# An antibody Fv against a Parcubacteria group ribonuclease

Target ribonuclease: MNGVVGVDEAGRGPVAGPVSVGVVWVPHDFDWDVLPRIDDSKKLTERMRERAFVAAHELAEQGILQYHVALITAEHVDTHGITHAVRAGIAEGFDALCPDPAKTEVLLDGLLHAPEVFMNQQTIIGGDASERVIALASIMAKVTRDRYMVAMHDTYPHYNFAQHKGYGTKAHYEAIKERGMCKEHRRSFLKRV

Starting Fv, with heavy (HC) and light (LC) chains each numbered sequentially: VH: QVQLQESGPGLVKPSETLSLTCTVSGGSSSIGLQPSGWIRQPPGKGLEWIGSIWLFGLTSYNPSLKSRVTISVDTSKNQFSLKMNSMTAADTAVYYCARGGDLSRGGIYVFSQNNFAYWGQGTLVTVSS VL: QSALTQPPSVSGAPGQRVAISCTGSSAKTGRLGRAHWYQQLPRTAPKLLIYGSDKRPSGVPDRFSGSQSGTSASLVITGLQPEDEADYFCQSLDNPGPYTVFGTGTKVTVL

This is the structural model for those sequences.
């Protein structure tokens, strides 16, 4: 196979903001030592994830790897459900990168699936911990989503999106009770509030 | 209702640096998030993408121009800028700033530099001694 | 050297159909990313006409349509009108990087 694609999402659980889907292509012989540590993205600090994100973007500028991140809105999630949203984001990523199905191995986290034309695909439970291309996809998805939520803090400052990134913390629910919901809130996740 | 306006010099001497600014109005307050780009068009010729910036500092540049181009964003002024070093007569062109739009496909935002929904009117930059 | 290939010109009489092709380079993947199309009237800035291969922004008439298959994209204008006389450019990602590239441009002439 001439290249490997890794796929992961971020932001499935939050009560506000988009869900993001990262799709990363690397050549089969990619030298992972040119990147900062990226194994198990959940154990990295925010600073470590940002370093890896910037480094991967610089390699993409040089044509050494490729990546795409789709952000699927809270409105889409409310209308179609989270599973449909993630599936749509995966399709957007493959459309954007256009990898050759005959020359591409696809590794996906958890229960995710690529388009059927990719005959060489594998779904890996805990793949963001065991497969570096999935870990990088996770980082690209998470950092992009986090930057989006920080920007939404400027628009909607009283929810404190910069800190909790839209997750349902106690303080976040209290802010919703005081101020109501904004356009970024997933109303379908918040029926009891 | 997003509007873009280029500003900067219309004349640059050979070997000097071009500096252009694009002011964005009528849109989101978060200019640094959405893709923003520069495109040029030599007289009577086609469009050439120069580069784009998004996500508060991620840049992509045309490989043939990359060594002499810098694009930056100033979110406090709703502006993004182009700096191009070592100008020559071949760089004479109309320079456009442009910005990606909300390309919702059922609520999917794709933060890519692939398309430009909004364009400035363009500014002619002539490189001449 | 990564320009998308378009015919230099096409022409048609009012009411007729014209089509403009946009063909990608043979990059690493051999595929054209999602194509976008721009109309440039004389002495004006380009205007987004089609995005995401086949979507029309608000205000673009339905006589403009786009399609894409493999390494090629197409813009079709039906019911050709005098005001459609313009230059038309496609745009897509160039492989291997995240670089965007415009097509060579097509002048549409209304006879």
């Amino acid at each position: 196979m001439n290249g490997v694609v890794g796929v992961d999402e971020a932001g499935r659980g939050p009560v506000a903001g988009p869900v993001s889907v990262g799709v990363v292509w690397v050549p089969h012989d990619f030298d992972w030592d040119v990147l900062p540590r990226i194994d198990d993205s959940k154990k990295l600090t925010e600073r470590m994830r940002e370093r890896a994100f910037v480094a991967a973007h610089e390699l993409a500028e040089q044509g050494i790897l490729q990546y795409h991140v789709a952000l699927i809105t809270a409105e889409h999630v409310d209308t179609h459900g989270i599973t449909h949203a993630v599936r749509a984001g995966i399709a957007e990523g493959f459309d954007a990168l256009c990898p050759d199905p005959a020359k591409t191995e696809v590794l996906l986290d958890g229960l995710l699936h690529a388009p059927e034309v990719f005959m060489n695909q594998q779904t890996i439970i805990g793949g963001d911990a065991s497969e570096r291309v999935i870990a990088l996809a996770s980082i690209m998805a998470k950092v992009t989503r986090d930057r989006y939520m920080v920007a939404m803090h400027d628009t909607y400052p009283h929810y404190n999106f910069a800190q909790h990134k839209g997750y349902g913390t106690k303080a976040h629910y209290e802010a919703i009770k005081e101020r109501g919901m904004c356009k970024e809130h997933r109303r379908s996740f918040l029926k009891r509030v | 209702q997003v509007q873009l306006q280029e500003s900067g010099p219309g004349l640059v001497k050979p070997s000097e640096t071009l500096s252009l600014t694009c002011t964005v109005s009528g849109g989101s307050s978060s200019i640094g998030l959405q893709p923003s780009g520069w495109i040029r068009q030599p007289p009577g010729k086609g469009l050439e993408w120069i580069g784009s910036i998004w996500l508060f500092g991620l840049t992509s540049y045309n490989p043939s121009l990359k060594s002499r181009v810098t694009i930056s964003v100033d979110t406090s002024k709703n502006q993004f800028s182009l700096k191009m070093n070592s100008m020559t007569a071949a760089d004479t062109a109309v320079y456009y700033c442009a910005r990606g739009g909300d390309l919702s496909r059922g609520g999917i935002y794709v933060f890519s530099q692939n398309n430009f929904a909004y364009w400035g009117q363009g500014t002619l930059v002539t490189v001449s001694s | 050297q990564s320009a998308l290939t378009q015919p230099p010109s096409v022409s048609g009489a009012p009411g007729q159909r014209v089509a403009i092709s946009c063909t990608g380079s043979s990059a690493k993947t051999g595929r054209l990313g999602r194509a976008h199309w721009y109309q440039q009237l004389p002495r004006t800035a380009p205007k987004l006409l089609i995005y995401g291969s086949d979507k029309r922004p608000s205000g673009v008439p339905d006589r403009f349509s786009g399609s894409q298959s493999g390494t090629s994209a197409s813009l079709v204008i039906t019911g050709l009108q005098p005001e459609d006389e313009a230059d038309y450019f496609c745009q897509s990602l160039d492989n291997p990087g995240p670089y965007t590239v415009f097509g060579t441009g097509t002048k549409v002439t209304v006879l």

Every structure and binding outcome described here was computed, and none was measured.

## CDR-L1, CDR-L3 and CDR-H3

The variant combining LC arginine 31 to methionine with LC leucine 32 to valine was predicted to leave the Fv less able to bind. In CDR-L1, LC Arg31 had rested against the target's loop residue Cys98, which LC Leu32 also grazed. Neither replacement kept a lasting contact, and HC Ser60 lost its backbone hydrogen bond to target Glu61. The shorter side chains may have lacked reach, though their effects could not be separated. The starting design remained the incumbent.

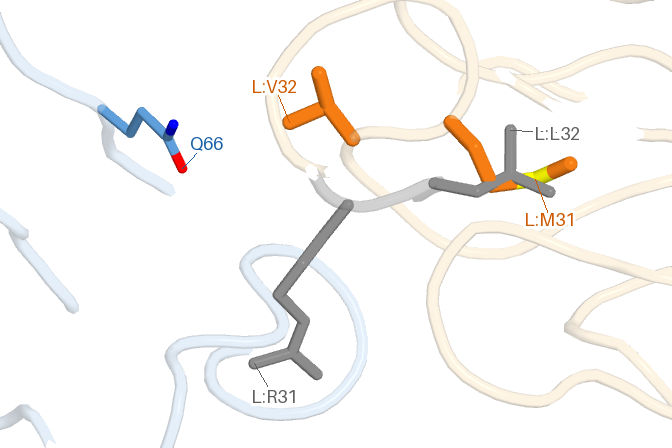
LC arginine 31 to methionine and LC leucine 32 to valine near target Gln66, with the old binder laid onto the new pose, old side chains in gray, new ones in orange and target residues in blue. Throughout, dashed lines are the polar contacts of just the one model drawn; the description keeps to bonds found in a majority of the models.

Introduced into the same loop, LC glycine 33 to asparagine gave a predicted affinity that was about unchanged. The glycine had made no consistent contact, and the asparagine only brushed target Ala96 and Cys98. New CDR-L3 contacts with target Gly63 and Glu61 may have been offset by lost HC packing against target Arg147 and Glu92. The substitution was not kept.

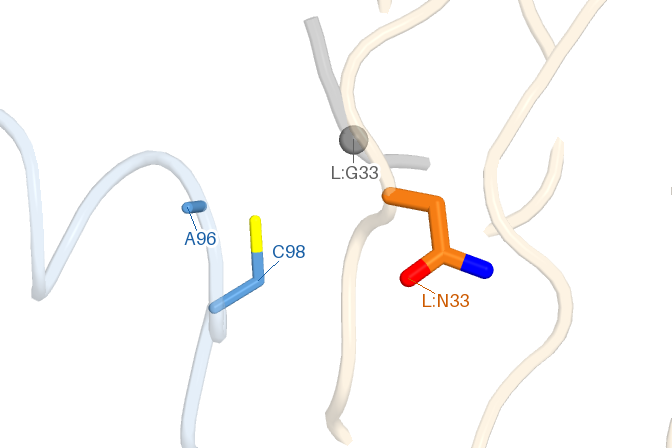
LC glycine 33 to asparagine, with target Ala96 and Cys98.

The candidate pairing HC valine 110 to lysine with LC proline 96 to threonine probably bound worse, according to the prediction. In CDR-H3, the lysine gave up the valine's packing against target His68, a strand residue, for a salt bridge with target Glu92. In CDR-L3, the threonine exchanged a glancing contact with target Gln66 for equally light ones with Ala60 and Gly63. The backbone bond from HC Ser60 to target Glu61 was again lost. Whichever substitution was responsible, a new salt bridge had not been enough.

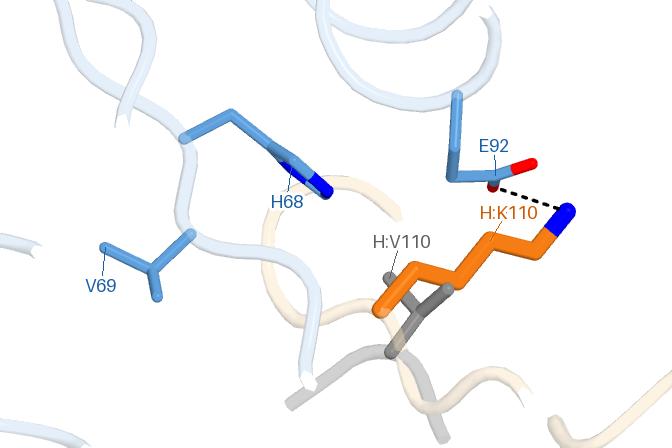
HC valine 110 to lysine, with target His68, Val69 and Glu92.

When HC phenylalanine 111 to glutamate was set against the incumbent, its computed binding was inferior. The ring had lain against target Leu71, whereas the glutamate merely skimmed target His68 and Ala96. Nearby, HC Tyr109 lost its backbone pairing with target Leu71 and its contact with Thr73. A carboxylate was a poor match for a leucine, and removing the ring plausibly loosened CDR-H3 from the target's strand.

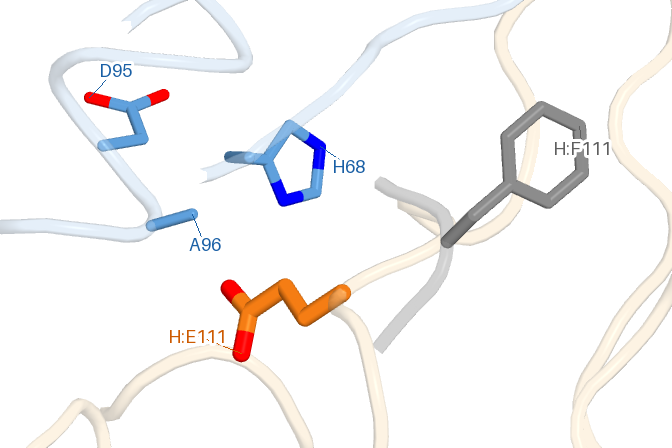
HC phenylalanine 111 to glutamate, with target His68, Asp95 and Ala96 and the old binder laid onto the new pose.

## CDR-H2 and the surrounding loops

As for HC threonine 59 to asparagine, the Fv ended up with weaker predicted binding. The backbone of this CDR-H2 threonine had hydrogen-bonded to His57 on a target helix, but the asparagine only grazed His57 and Glu61. A new bond from LC Asn95 to target Gln66 did not compensate. Since the lost bond came from the backbone, the threonine's role may have been to shape the loop.

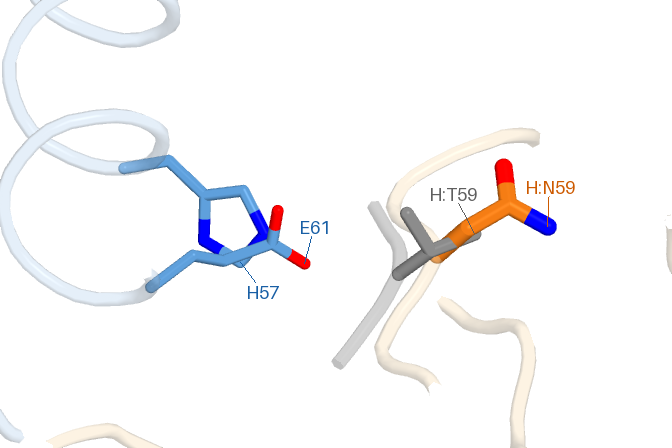
HC threonine 59 to asparagine, with target His57 and Glu61.

Together, HC leucine 33 to tryptophan and HC leucine 55 to aspartate were expected to leave the Fv far less able to bind. HC Leu33, in CDR-H1, had leaned on target Tyr148. HC Leu55, in CDR-H2, had nestled among target Phe53, Thr144 and Arg147, with a backbone hydrogen bond to the arginine. The candidate could not be placed reliably on the target, so its contacts were unknown. Crowding by the indole, a charge in a largely nonpolar patch, or both could have been responsible.

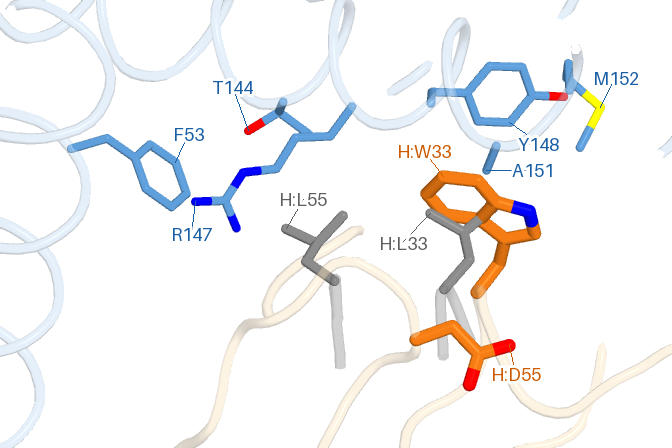
HC leucine 33 to tryptophan and HC leucine 55 to aspartate, with target Phe53, Thr144, Arg147, Tyr148, Ala151 and Met152.

On its own, LC proline 96 to glutamate gave a modelled affinity that was compromised. The proline had only skirted target Gln66, and the glutamate did no more with target Gln62, while HC Ser60 lost its backbone bond to target Glu61. Such marginal contacts explained little, although the proline's rigidity may have helped to organize CDR-L3.

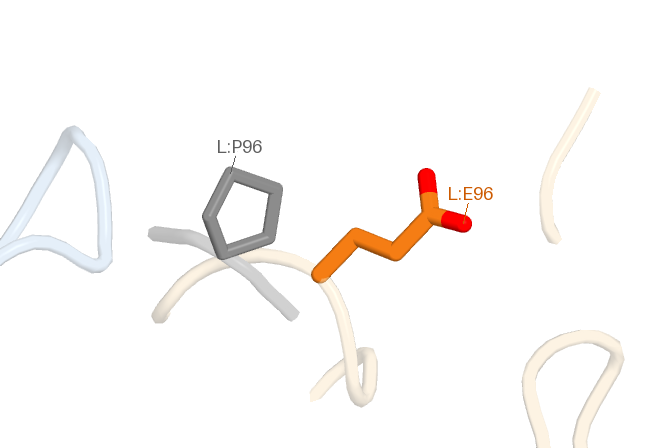
LC proline 96 to glutamate, with the old binder laid onto the new pose and no target residue close enough to be drawn.

The HC serine 60 to valine candidate probably bound worse, as computed. This CDR-H2 serine had hydrogen-bonded to target Glu61 through both backbone and side chain. The valine made only faint contact with target His57 and Glu61, and new packing of LC Tyr99 against that glutamate did not repair the loss. The carboxylate appeared to want a small hydrogen-bond donor here.

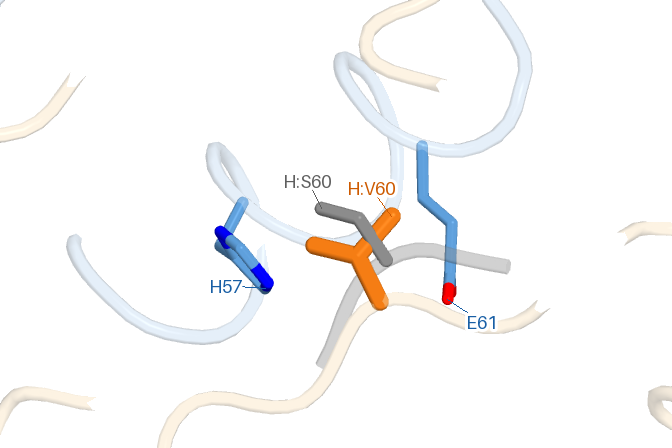
HC serine 60 to valine, with target His57 and Glu61.

Compared with the incumbent, HC threonine 59 to leucine was predicted to be inferior in binding. The bond to target His57 disappeared, the leucine found no lasting partner, and the Fv settled in a different position. In CDR-H3, HC Gly107 and Tyr109 lost their backbone pairing with target Thr73 and Leu71, and HC Ile108 left target Ile72. A change in one loop had thus been felt across the interface.

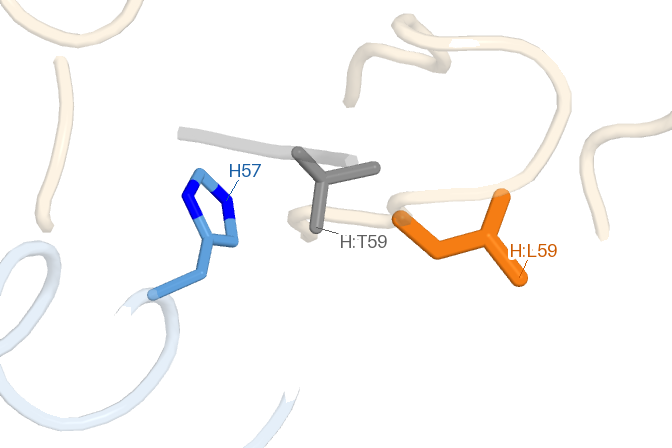
HC threonine 59 to leucine, with target His57.

With HC threonine 59 to phenylalanine, the Fv ended up binding worse in the prediction. The ring only brushed target His57 and Glu61, and the backbone bond was again absent. Polar, aliphatic and aromatic replacements had all lost that bond, suggesting that threonine's compact, β-branched shape or its hydroxyl held the backbone in place.

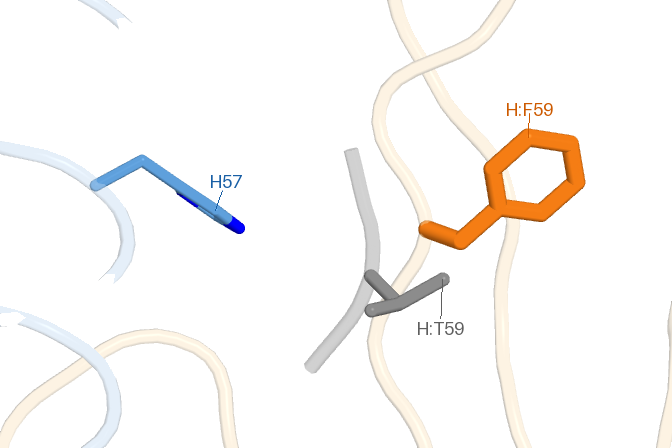
HC threonine 59 to phenylalanine, with target His57.

The variant carrying HC serine 60 to glutamate and LC proline 96 to asparagine was predicted to leave the Fv much less able to bind. No dependable bound arrangement emerged. A glutamate in place of the serine would have faced target Glu61 with a like charge and no side-chain donor, making repulsion a reasonable suspect. However, replacing LC Pro96, despite its slight contact with target Gln66, had already proved costly alone, so neither substitution could take all the blame.

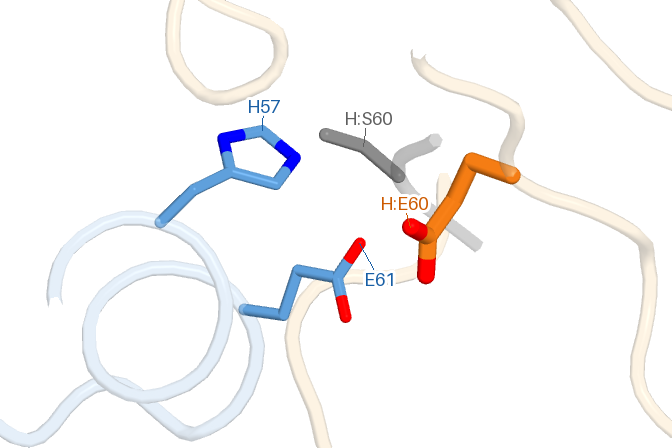
HC serine 60 to glutamate, with target His57 and Glu61.

## CDR-L3 and the target's Gln66 region

Introduced into CDR-L3, LC leucine 93 to tyrosine gave a computed affinity that was essentially conserved. Neither side chain engaged the target consistently, and the only gain was a contact between HC Gln113 and target Ala96. The position seemed to tolerate a ring without profiting from it, and the incumbent stood.

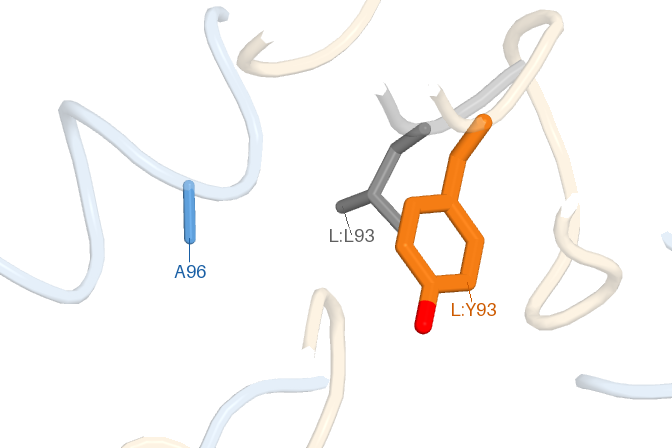
LC leucine 93 to tyrosine, with target Ala96.

The LC asparagine 95 to leucine candidate probably bound about equally well, by prediction. The asparagine had lacked a regular partner, whereas the leucine settled against target Leu97 and Cys98, and LC Arg31 gained a hydrogen bond to the backbone of target Leu97. The contacts did not explain why these additions brought no benefit. The starting design was retained.

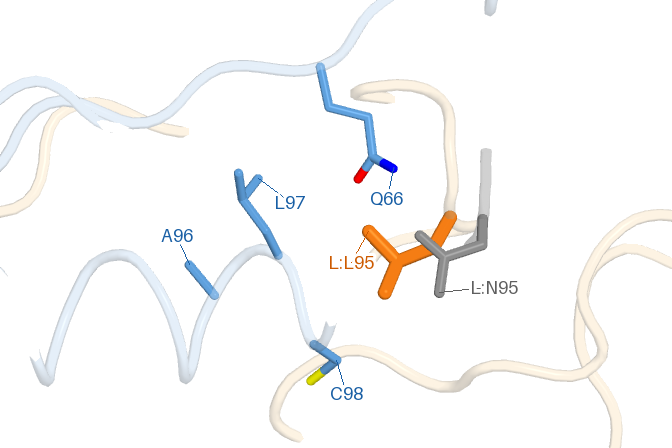
LC asparagine 95 to leucine, with target Gln66, Ala96, Leu97 and Cys98.

Set against the incumbent, LC proline 98 to glutamine showed superior predicted binding. The proline had rested against target Ala60, while the glutamine reached the target's strand and hydrogen-bonded to the backbone of Tyr67. LC Asn95 also gained a bond to target Gln66, although HC Ile108 lost its packing against target Ile72 and Glu92. A long side chain ending in an amide apparently suited the strand's exposed backbone, to which proline could donate no hydrogen bond. This candidate became the incumbent.

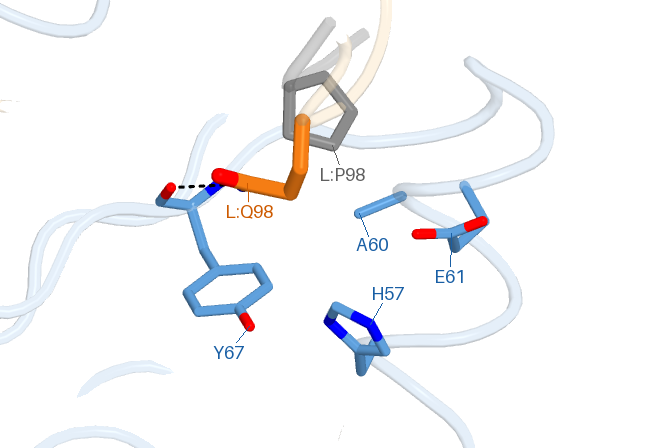
LC proline 98 to glutamine, with target His57, Ala60, Glu61 and Tyr67.

As for HC phenylalanine 56 to glycine together with LC asparagine 95 to tyrosine, the Fv ended up with better computed binding. The tyrosine lay against target Gln66 in place of the asparagine's hydrogen bond. In CDR-H2, the glycine surrendered the phenylalanine's contact with target Ala151 and only grazed Arg147, but HC Leu33 took up the contact with Ala151. HC Gly106 regained a backbone bond to target His76, and HC Ile108 reached target Ala88. The broader LC side chain, a closer HC fit or both may have helped. Both substitutions were carried forward.

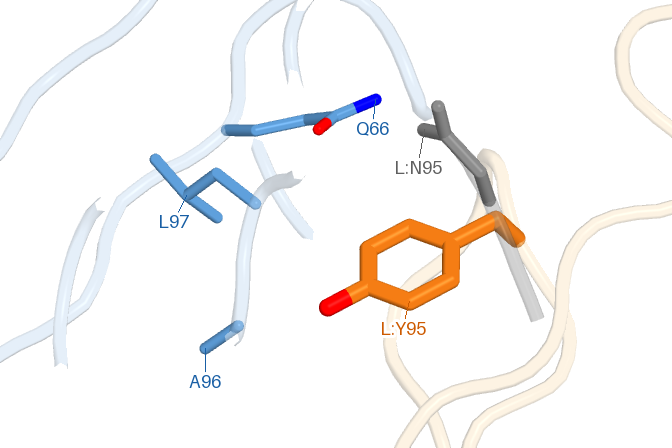
LC asparagine 95 to tyrosine, with target Gln66, Ala96 and Leu97.

## The hydrophobic contacts of CDR-H2 and CDR-H3

Combining HC leucine 58 to serine with HC valine 110 to asparagine was expected to leave the Fv far less able to bind. In the incumbent, HC Leu58 had covered target Phe53 and His57, and HC Val110 had sat against target His68 and Glu92. The candidate yielded no trustworthy placement. Making both side chains polar plausibly weakened separate anchors at once, but the share of each was unknown. The incumbent was kept.

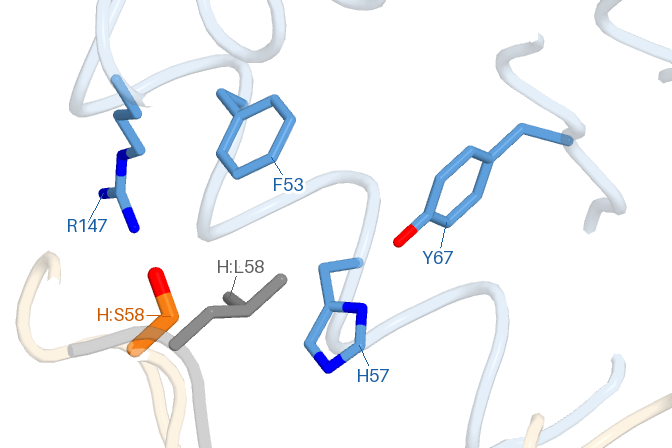
HC leucine 58 to serine, with target Phe53, His57, Tyr67 and Arg147 and the variant laid onto the earlier design's pose.

Introduced into CDR-H3, HC serine 112 to proline gave an improved predicted affinity. The serine had hydrogen-bonded to target His68, whereas the proline lay against the ring of target Tyr67. HC Ile108 gained packing against target Ile72 and His76, and HC Leu33 moved from target Ala151 to Leu71. HC Phe111 left target Leu71, and HC Trp54 left target His57. Proline may have stiffened the loop in a shape that fitted the strand while adding a nonpolar contact. The substitution was kept.

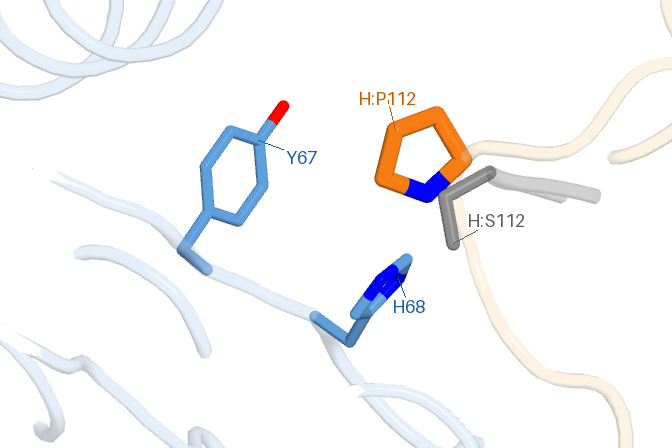
HC serine 112 to proline, with target Tyr67 and His68.

## The interface as a whole

The best design combined HC phenylalanine 56 to glycine, HC serine 112 to proline, LC asparagine 95 to tyrosine and LC proline 98 to glutamine. Its interface was modelled with confidence, and its predicted binding was far better than that of the starting Fv.

Its sequence was: VH: QVQLQESGPGLVKPSETLSLTCTVSGGSSSIGLQPSGWIRQPPGKGLEWIGSIWLGGLTSYNPSLKSRVTISVDTSKNQFSLKMNSMTAADTAVYYCARGGDLSRGGIYVFPQNNFAYWGQGTLVTVSS VL: QSALTQPPSVSGAPGQRVAISCTGSSAKTGRLGRAHWYQQLPRTAPKLLIYGSDKRPSGVPDRFSGSQSGTSASLVITGLQPEDEADYFCQSLDYPGQYTVFGTGTKVTVL

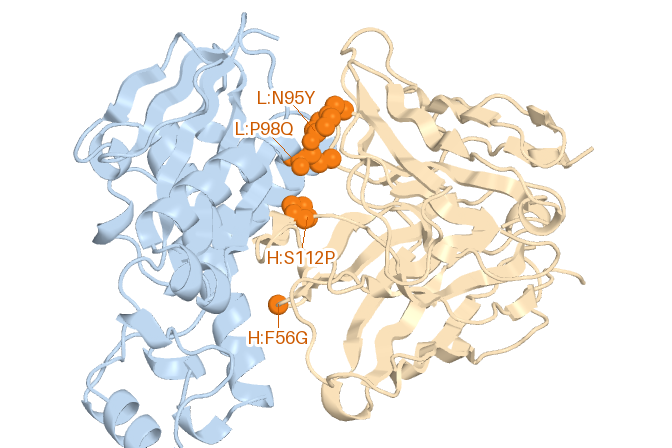
The whole final complex, with the target in pale blue, the binder in pale orange and side chains that differ from the start as orange spheres.

The predictions favored a CDR-H3 that ran along the target's strand, with HC Gly107, Tyr109 and Phe111 pairing backbone to backbone with target Thr73, Leu71 and Val69. Nonpolar side chains supported that pairing: HC Ile108 against target Ile72, His76 and Ala88, HC Val110 against target His68, and HC Phe111 and Pro112 against target Tyr67.

On the target's helices, they favored keeping leucines at HC 33, 55 and 58, facing target Tyr148, Arg147 and Phe53 respectively, though these were changed only in paired substitutions. Target His57 and Glu61 were best served by the small hydroxyl-bearing HC Thr59 and Ser60. Salt bridges, never tested directly, joined HC Lys66 to target Glu61, HC Arg105 to target Glu92, and LC Arg34 to target Glu92 and Asp95.

Around target Gln66 to His68, the predictions favored side chains able both to pack and to hydrogen-bond. LC Gln98 bonded to target His68 and the backbone of Tyr67, while LC Tyr95, adopted alongside HC Gly56, covered target Gln66 and bonded to His68. LC Pro96 and Arg31 also bonded to target Gln66.

The predictions argued against larger residues at HC 59, losing the donor at HC 60, and acidic residues at HC 111 or LC 96. Candidates that made the HC leucines or HC Val110 polar also fared poorly, and extra contacts at the margin did not by themselves improve predicted binding.